The starting design is a nanobody of 121 residues, modelled against a DsrE family protein from Alteromonadaceae. It meets the target with all three of its CDR loops and some neighbouring framework. Nothing here is measured: the structures and the effects on binding are all computed predictions.

Target sequence: MSTLLIRMTKPPYSTSSASDGLDFALSATNYGHDVVMVFEGEGILQLIDQQTPATTAIRNHAKRLKSLPLFDIHACYYITEDVPQWGLMPQALNAVAQPCCHNTLITLINSCDHVVTF

Starting nanobody: QVQLQESGGGLVQPGGSLRLSCAASGFISSKSMMSWVRQAPGKGLEVVSDIIVGNDLTYYADSVRGRFTISRDNAKNTLYLQMNSLKPEDTAVYYCAKGANLRRLRESGYRGPGTQVTVSS

Structure prediction before any mutation:
Amino acid sequence: MSTLLIRMTKPPYSTSSASDGLDFALSATNYGHDVVMVFEGEGILQLIDQQTPATTAIRNHAKRLKSLPLFDIHACYYITEDVPQWGLMPQALNAVAQPCCHNTLITLINSCDHVVTF
Amino acid sequence: QVQLQESGGGLVQPGGSLRLSCAASGFISSKSMMSWVRQAPGKGLEVVSDIIVGNDLTYYADSVRGRFTISRDNAKNTLYLQMNSLKPEDTAVYYCAKGANLRRLRESGYRGPGTQVTVSS
């Protein structure tokens, strides 16, 4: 049993990185690992609850993120220092993720067994 | 091998407070996640709160956020749950656990025997 840090750094569009990261996290919990998810940089864009409707895939991804606690992923965080560059208020972000400062991310990287970035 | 033992449960009136303790015998890695998990009568297991030992990042279920506080004393190898503003809905057996993955926590060896909390007039 390991504690895995999954760093979500890409937007929910243009590539499959966001969905791949989510699939990896869900698979890791199915194998009995503990999963911590952190949304940073462009990954913050995955946490927008309401955005101009785009593809079905983007809407499904947002829905899947809201369901994370049902799949034993409770430790979800976003990096507070990364939010202003997108012109977002913290209140506009999906409540599944809690605020986390950059200094705490550094300690988290050092305190998890494995770090995987998407 | 780590053994976990909860204490501090009891009968309390609505609005009251309790502090649960979990003594760990054996090594707890700074890379470990520790949690409080509860099972209300007739219900499944629910992760109430968790903490990452190495950096004190915490999680709280929506039903307890703002009322419960998880903490750890590394010197005493002890995990705590401060429960304030208790409601009848908080009545459950509370387990201390290594990890927060409920699929894993159903297995023996990952949680303690539990402590009963009853919130009733």

Numbering is sequential along each chain, with no antibody scheme. The nanobody's CDR1 sits by target Thr3, Asp34 and Ser111, while CDR2 covers a largely nonpolar patch around target Val36, Tyr77 and Leu108. CDR3 forms hydrogen bonds along the target stretch from Thr29 to Asp34. Each design mutates the current lead, which at first is this nanobody.

## Position 31

Would ordering leucine in place of Lys31 give me a better binder than I have now? No, it is predicted to be a far worse one. In CDR1, Lys31 lies against target Ser111, Cys112 and Asp113, and its backbone hydrogen-bonds to target Thr3. With leucine, the nanobody cannot be placed reliably. Lysine's positive charge plausibly suits the nearby aspartate in a way leucine cannot.

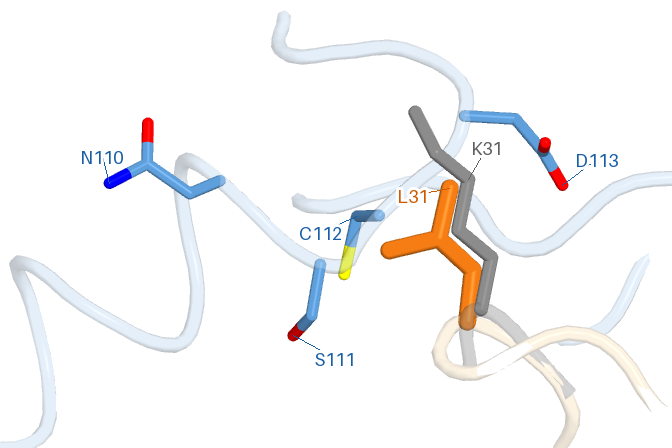
Leucine (orange) in place of Lys31 (gray), laid onto the earlier design's pose, with target Ser111, Cys112 and Asp113 (blue). The close-ups each come from a single predicted structure, whose polar contacts are dashed; some don't hold up in repeat predictions, and the text doesn't count them.

## Position 100

Does the design with serine in place of Ala100 retain less affinity than the current lead? No, it is predicted to hold more, and it becomes the current lead. Either residue at this CDR3 position hydrogen-bonds through its backbone to target Asp34. The contacts do not explain the gain, though a hydroxyl may suit these polar surroundings.

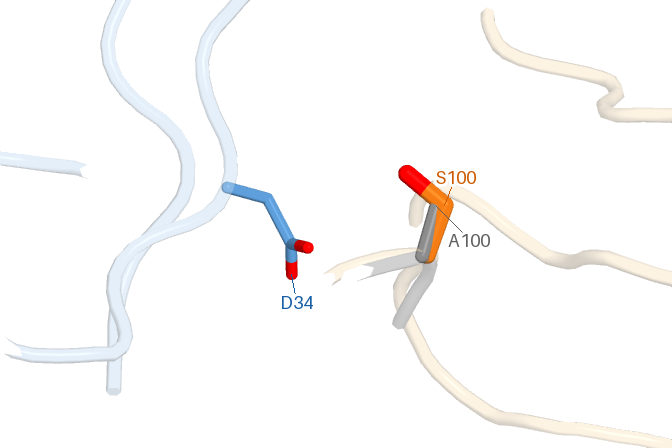
Serine in place of Ala100, beside target Asp34.

## Positions 33, 55 and 105

How do asparagine in place of Met33, alanine in place of Asn55 and isoleucine in place of Leu105 rate for affinity? Positive, by prediction, and all three join the current lead. In CDR1, Met33 rests against target Asp34, whereas asparagine just grazes target Thr3, Asp34 and Val36. In CDR2, Asn55 has no lasting contact beforehand, and alanine brushes target Thr104, Thr107 and Leu108. Position 105 in CDR3 stays out of the interface, while binder Val53 gains contact with target Ser111. No single mutation can take the credit.

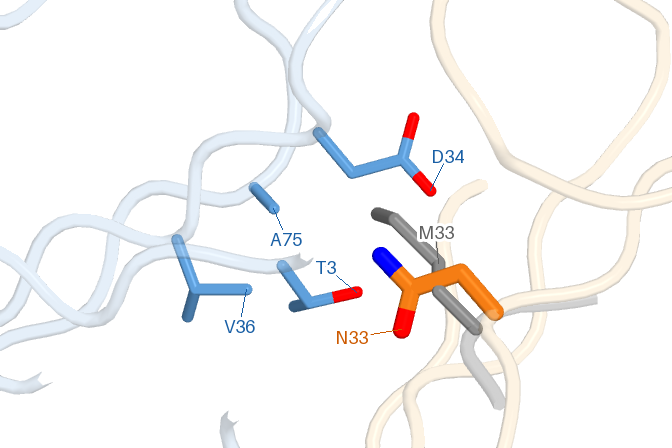
Asparagine in place of Met33, with target Thr3, Asp34 and Val36.

## Positions 57 and 59

Would glutamate in place of Leu57 and alanine in place of Tyr59 give me a better binder? No, the prediction is far worse. Leu57 of CDR2 nestles among target Tyr77, Cys100, Thr104 and Leu108. Glutamate hydrogen-bonds to that threonine but loses the cysteine and leucine. Alanine, like Tyr59, touches target His74, though with a much smaller side chain. A charge on a mostly nonpolar patch is probably costly, and losing the ring may be too.

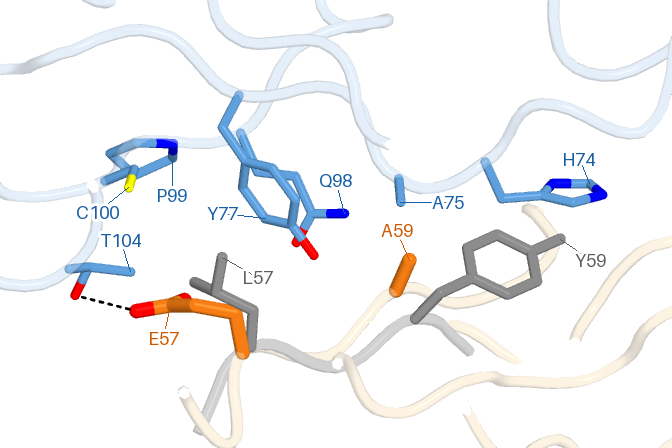
Glutamate in place of Leu57 and alanine in place of Tyr59, with target His74, Tyr77, Cys100 and Thr104.

## Positions 57, 58 and 101

Is affinity lower with phenylalanine in place of Leu57, alanine in place of Thr58 and valine in place of Asn101? Yes, it is predicted to be far lower, and no trustworthy complex emerges. In the current lead, Leu57 fills the nonpolar patch and Thr58 only skims target Tyr77. Asn101 of CDR3 hydrogen-bonds to the backbone of target Thr29 and His33, which valine's side chain cannot do. That loss, or the ring's bulk, could be responsible.

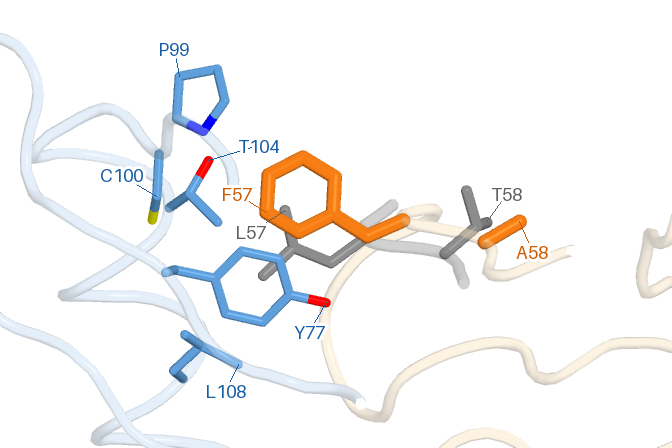
Phenylalanine in place of Leu57 and alanine in place of Thr58, with target Tyr77, Cys100, Thr104 and Leu108.

## Positions 52 and 59

What do phenylalanine in place of Ile52 and phenylalanine in place of Tyr59 do for affinity? The predicted effect is strongly negative. Ile52 of CDR2 leans on target Val36, but its replacement lies against target His74, Ala75 and Tyr77 instead. Position 59 keeps its contact with target His74, and binder Thr58 gains a backbone hydrogen bond to target Gln98. The larger residue at 52 may displace the loop, although the missing hydroxyl at 59 could also matter.

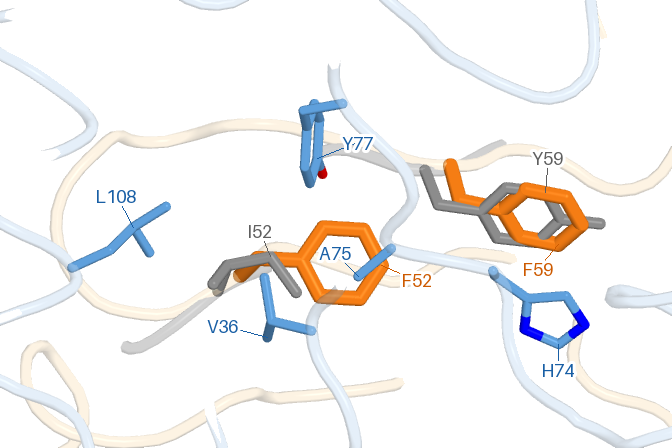
Phenylalanine in place of both Ile52 and Tyr59, with target Val36, His74, Ala75 and Tyr77.

## Positions 57 and 101

Would I get a better binder with valine in place of Leu57 and serine in place of Asn101? No, a far worse one is expected. Valine stays on the nonpolar patch but no longer reaches target Cys100. Serine loses the hydrogen bonds of Asn101 and merely brushes target Asp34 and Asp72, while binder Leu102 slips off the latter. Both replacements keep the original chemical character, which suggests that reach matters at one or both sites.

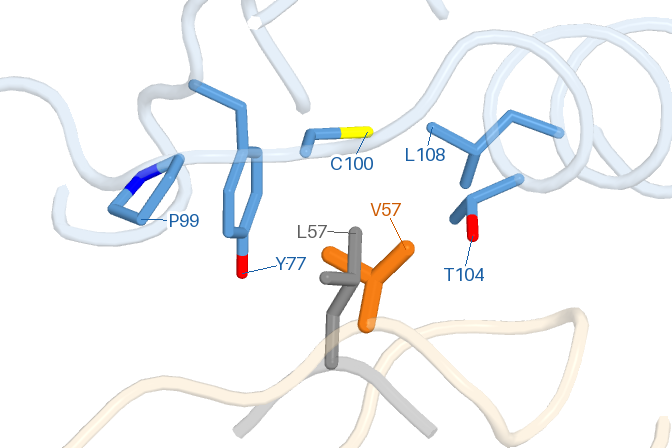
Valine in place of Leu57, with target Tyr77, Cys100, Thr104 and Leu108.

## Position 107

Does the design with arginine in place of Glu107 retain less affinity? No, it is predicted to retain about the same, and the current lead stays as it is. Neither residue at this CDR3 position holds on to the target. Despite small contact shifts elsewhere, reversing a charge away from the interface appears to matter little here.

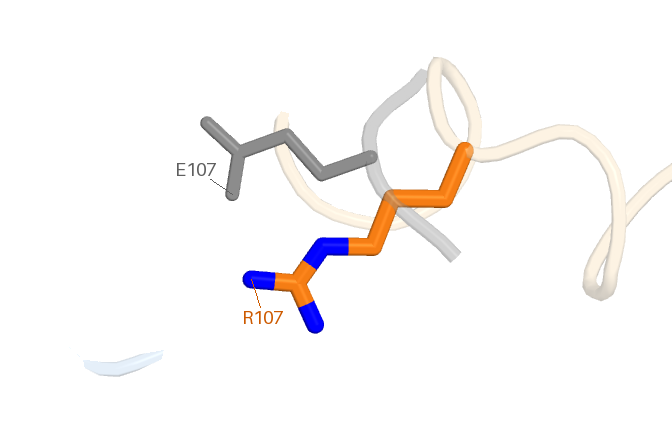
Arginine in place of Glu107, with no target residue near enough to draw.

## Positions 50 and 102

How do serine in place of Asp50 and tyrosine in place of Leu102 rate for affinity? Negative, according to the prediction. Asp50 of CDR2 lightly touches target His74, and serine gives that up. In CDR3, tyrosine rests on target Asp72 just as leucine does, and binder Tyr59 gains a hydrogen bond to target His74. An acid may be useful beside that histidine, but the contacts offer no clear explanation.

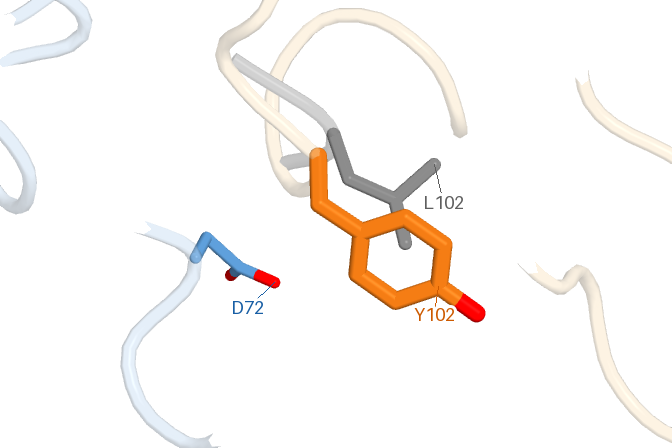
Tyrosine in place of Leu102, beside target Asp72.

## Positions 57 and 59 again

Would ordering isoleucine in place of Leu57 and alanine in place of Tyr59 improve my binder? No, it is predicted to be worse. Isoleucine keeps target Tyr77, Cys100 and Thor104 but loses target Leu108. Alanine touches target His74, as the tyrosine does, and also target Ala75. Isoleucine is as nonpolar as leucine, so the cost probably lies in its different branching, the lost ring at 59, or both.

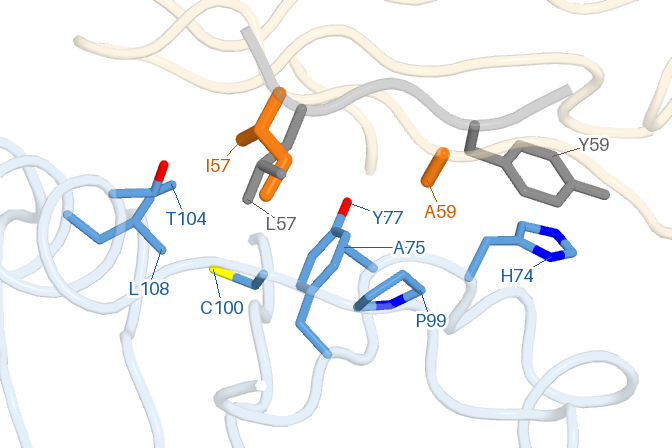
Isoleucine in place of Leu57 and alanine in place of Tyr59, with target His74, Tyr77, Thr104 and Leu108.

## Position 54

Does leucine in place of Gly54 leave less affinity than the current lead has? Yes, predicted affinity falls. This CDR2 glycine sits at the fringe of target Thr107 and Ser111. Leucine makes fuller contact with the serine, but binder Arg104 loses touch with target Gly32. The loop may need glycine's backbone freedom more than it needs extra contact.

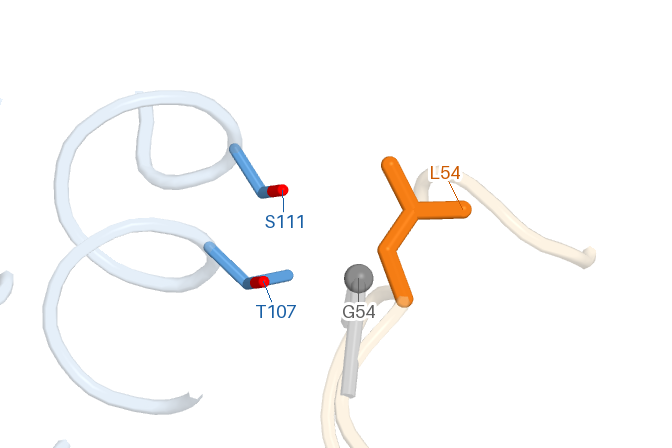
Leucine in place of Gly54, with target Thr107 and Ser111.

## Positions 54 and 102

Are lysine in place of Gly54 and tyrosine in place of Leu102 positive, negative or null for affinity? Negative, as computed. Lysine presses against target Ser111, which glycine only grazes, and binder Val53 loses its own contact there. Tyrosine trades leucine's contact with target Asp72 for a hydrogen bond to target His74, and binder Asn33 gains hydrogen bonds to target Thr3 and Asp34. These gains do not rescue the design, which again fits a preference for glycine at 54.

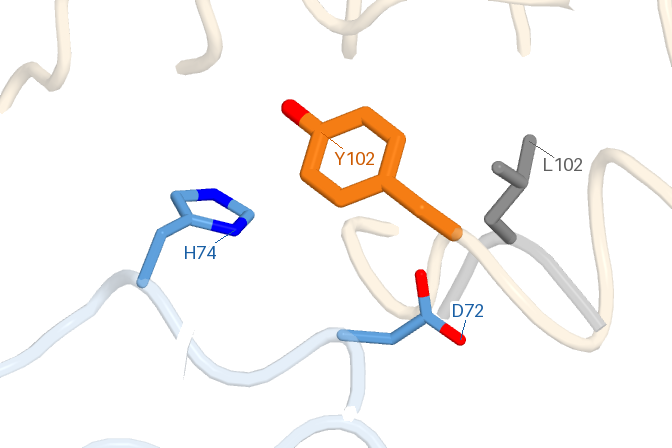
Tyrosine in place of Leu102, with target Asp72 and His74.

## Positions 50 and 100

Would arginine in place of both Asp50 and Ser100 give me a better binder? No, it is predicted to be far worse, with no dependable placement on the target. In the current lead, Asp50 is close to target His74 and the Ser100 backbone bonds to target Asp34. Two long, positive side chains may crowd this region or repel each other, even with a target acid nearby.

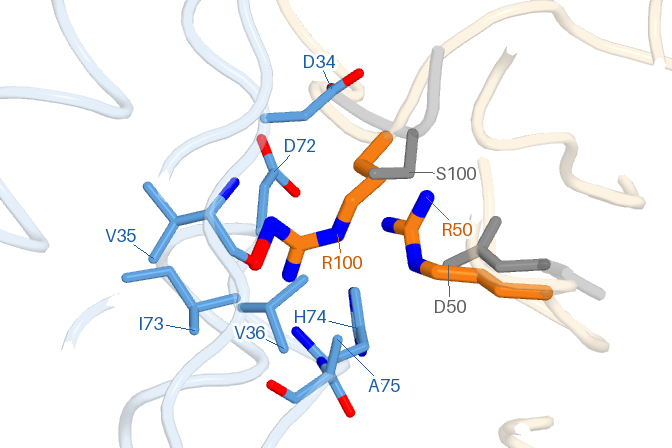
Arginine in place of both Ser100 and Asp50, with target Asp34, Asp72 and His74.

## Position 99

Does the design with tyrosine in place of Gly99 retain less affinity? Yes, it is predicted to retain less. This CDR3 glycine hardly meets target Met1 and Asp34, whereas tyrosine lies against both, and binder Asn33 gains a hydrogen bond to that aspartate. The added contacts do not explain the decline. Perhaps a bulky residue strains the base of the loop.

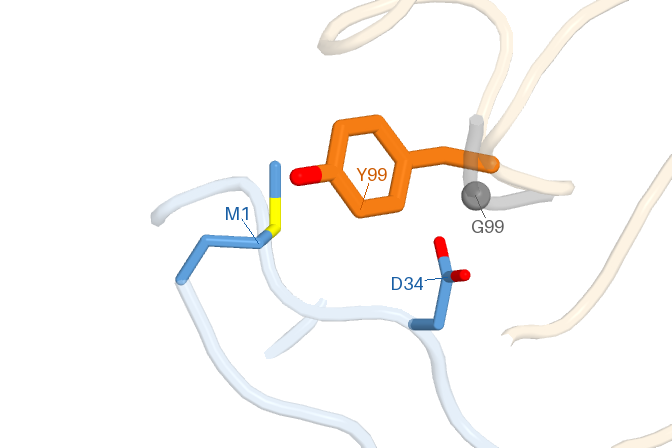
Tyrosine in place of Gly99, with target Met1 and Asp34.

## Positions 32 and 100

How do tyrosine in place of Ser32 and histidine in place of Ser100 rate for affinity? The predicted effect is positive, and this design becomes the current lead. Histidine keeps serine's backbone hydrogen bond to target Asp34, settles against target Asp34 and His74, and hydrogen-bonds to the backbone of target Val35. Binder Asn33 also gains hydrogen bonds to target Thr3 and Asp34. Position 32 in CDR1 has no persistent contact before or after, so histidine is the likelier cause, though it is not tested alone.

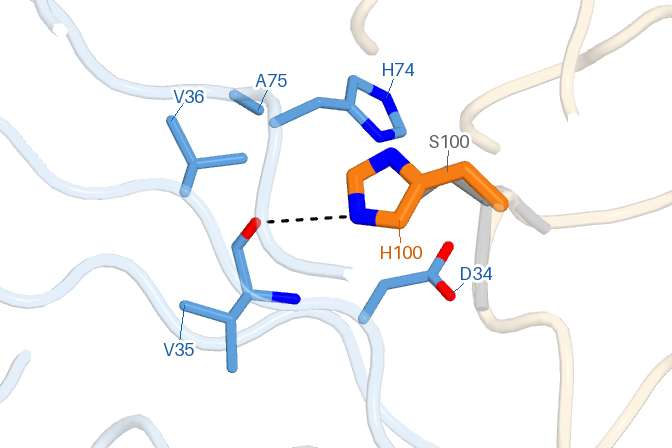
Histidine in place of Ser100, with target Asp34, Val35 and His74.

## Positions 33, 100 and 101

Would alanine in place of Asn33, alanine in place of His100 and arginine in place of Asn101 give me a better binder? No, the prediction is far worse, and the complex is too uncertain to read. The original residues hydrogen-bond to target Thr3, Thr29, His33, Asp34 and Val35. Alanine has no polar side chain and arginine is much longer than asparagine, so the combination probably dismantles this network.

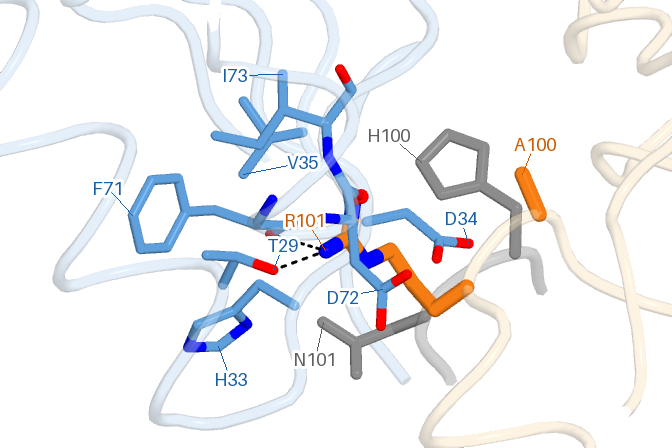
Arginine in place of Asn101 and alanine in place of His100, with target Thr29, His33, Asp34 and Val35.

## Positions 52, 100 and 109

Is less affinity left with phenylalanine in place of Ile52, serine in place of His100 and aspartate in place of Gly109? Yes, less is predicted. Phenylalanine leans on target Ala75 and Tyr77, which isoleucine only skims. Serine keeps just the backbone bond to target Asp34, and binder Asn33 loses its hydrogen bonds. Position 109 in CDR3 remains uninvolved. Losing histidine's contacts is a plausible cause, though the other mutations may contribute.

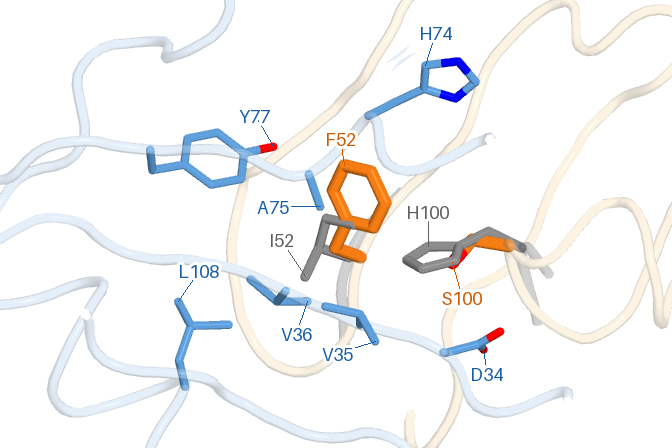
Serine in place of His100 and phenylalanine in place of Ile52, with target Asp34, Val35, His74 and Tyr77.

## What this target wants

The best design overall has tyrosine in place of Ser32, asparagine in place of Met33, alanine in place of Asn55, histidine in place of Ala100 and isoleucine in place of Leu105. It is predicted to bind far better than the starting nanobody, with a confidently modelled interface.

Its sequence: QVQLQESGGGLVQPGGSLRLSCAASGFISSKYNMSWVRQAPGKGLEVVSDIIVGADLTYYADSVRGRFTISRDNAKNTLYLQMNSLKPEDTAVYYCAKGHNLRRIRESGYRGPGTQVTVSS

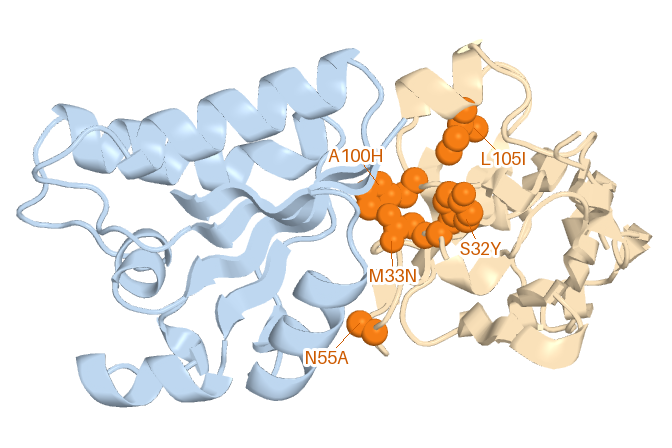
The whole final complex, with the target pale blue, the binder pale orange and side chains that differ from the start as orange spheres.

The predictions favor neutral, hydrogen-bonding side chains around target Asp34, supplied by binder Asn33, His100 and Asn101. The latter two bond to the target's backbone, so their length and geometry probably matter as much as their polarity. On the patch around target Tyr77, Cys100 and Thor104, the favored residue is the binder's nonpolar Leu57. Every design replacing it fares worse, though each carries other mutations. Binder Val47, Asp50 and Tyr59 surround target His74. Elsewhere, binder Val53 meets target Ser111, binder Arg103 bonds to target Asn30, and binder Lys98 and Arg104 lie against target Met1.

The predictions also favor keeping binder Lys31, Gly54 and Gly99, where single mutations each do harm. With less certainty, since the mutations come in combinations, they argue against phenylalanine at binder position 52, a charge at 57, alanine at 59, tyrosine at 102, arginines at 50 and 100, and replacing Asn101. Bulk that only adds contact tends not to help, whereas a side chain that fits the polar network around target Asp34 is the more promising choice.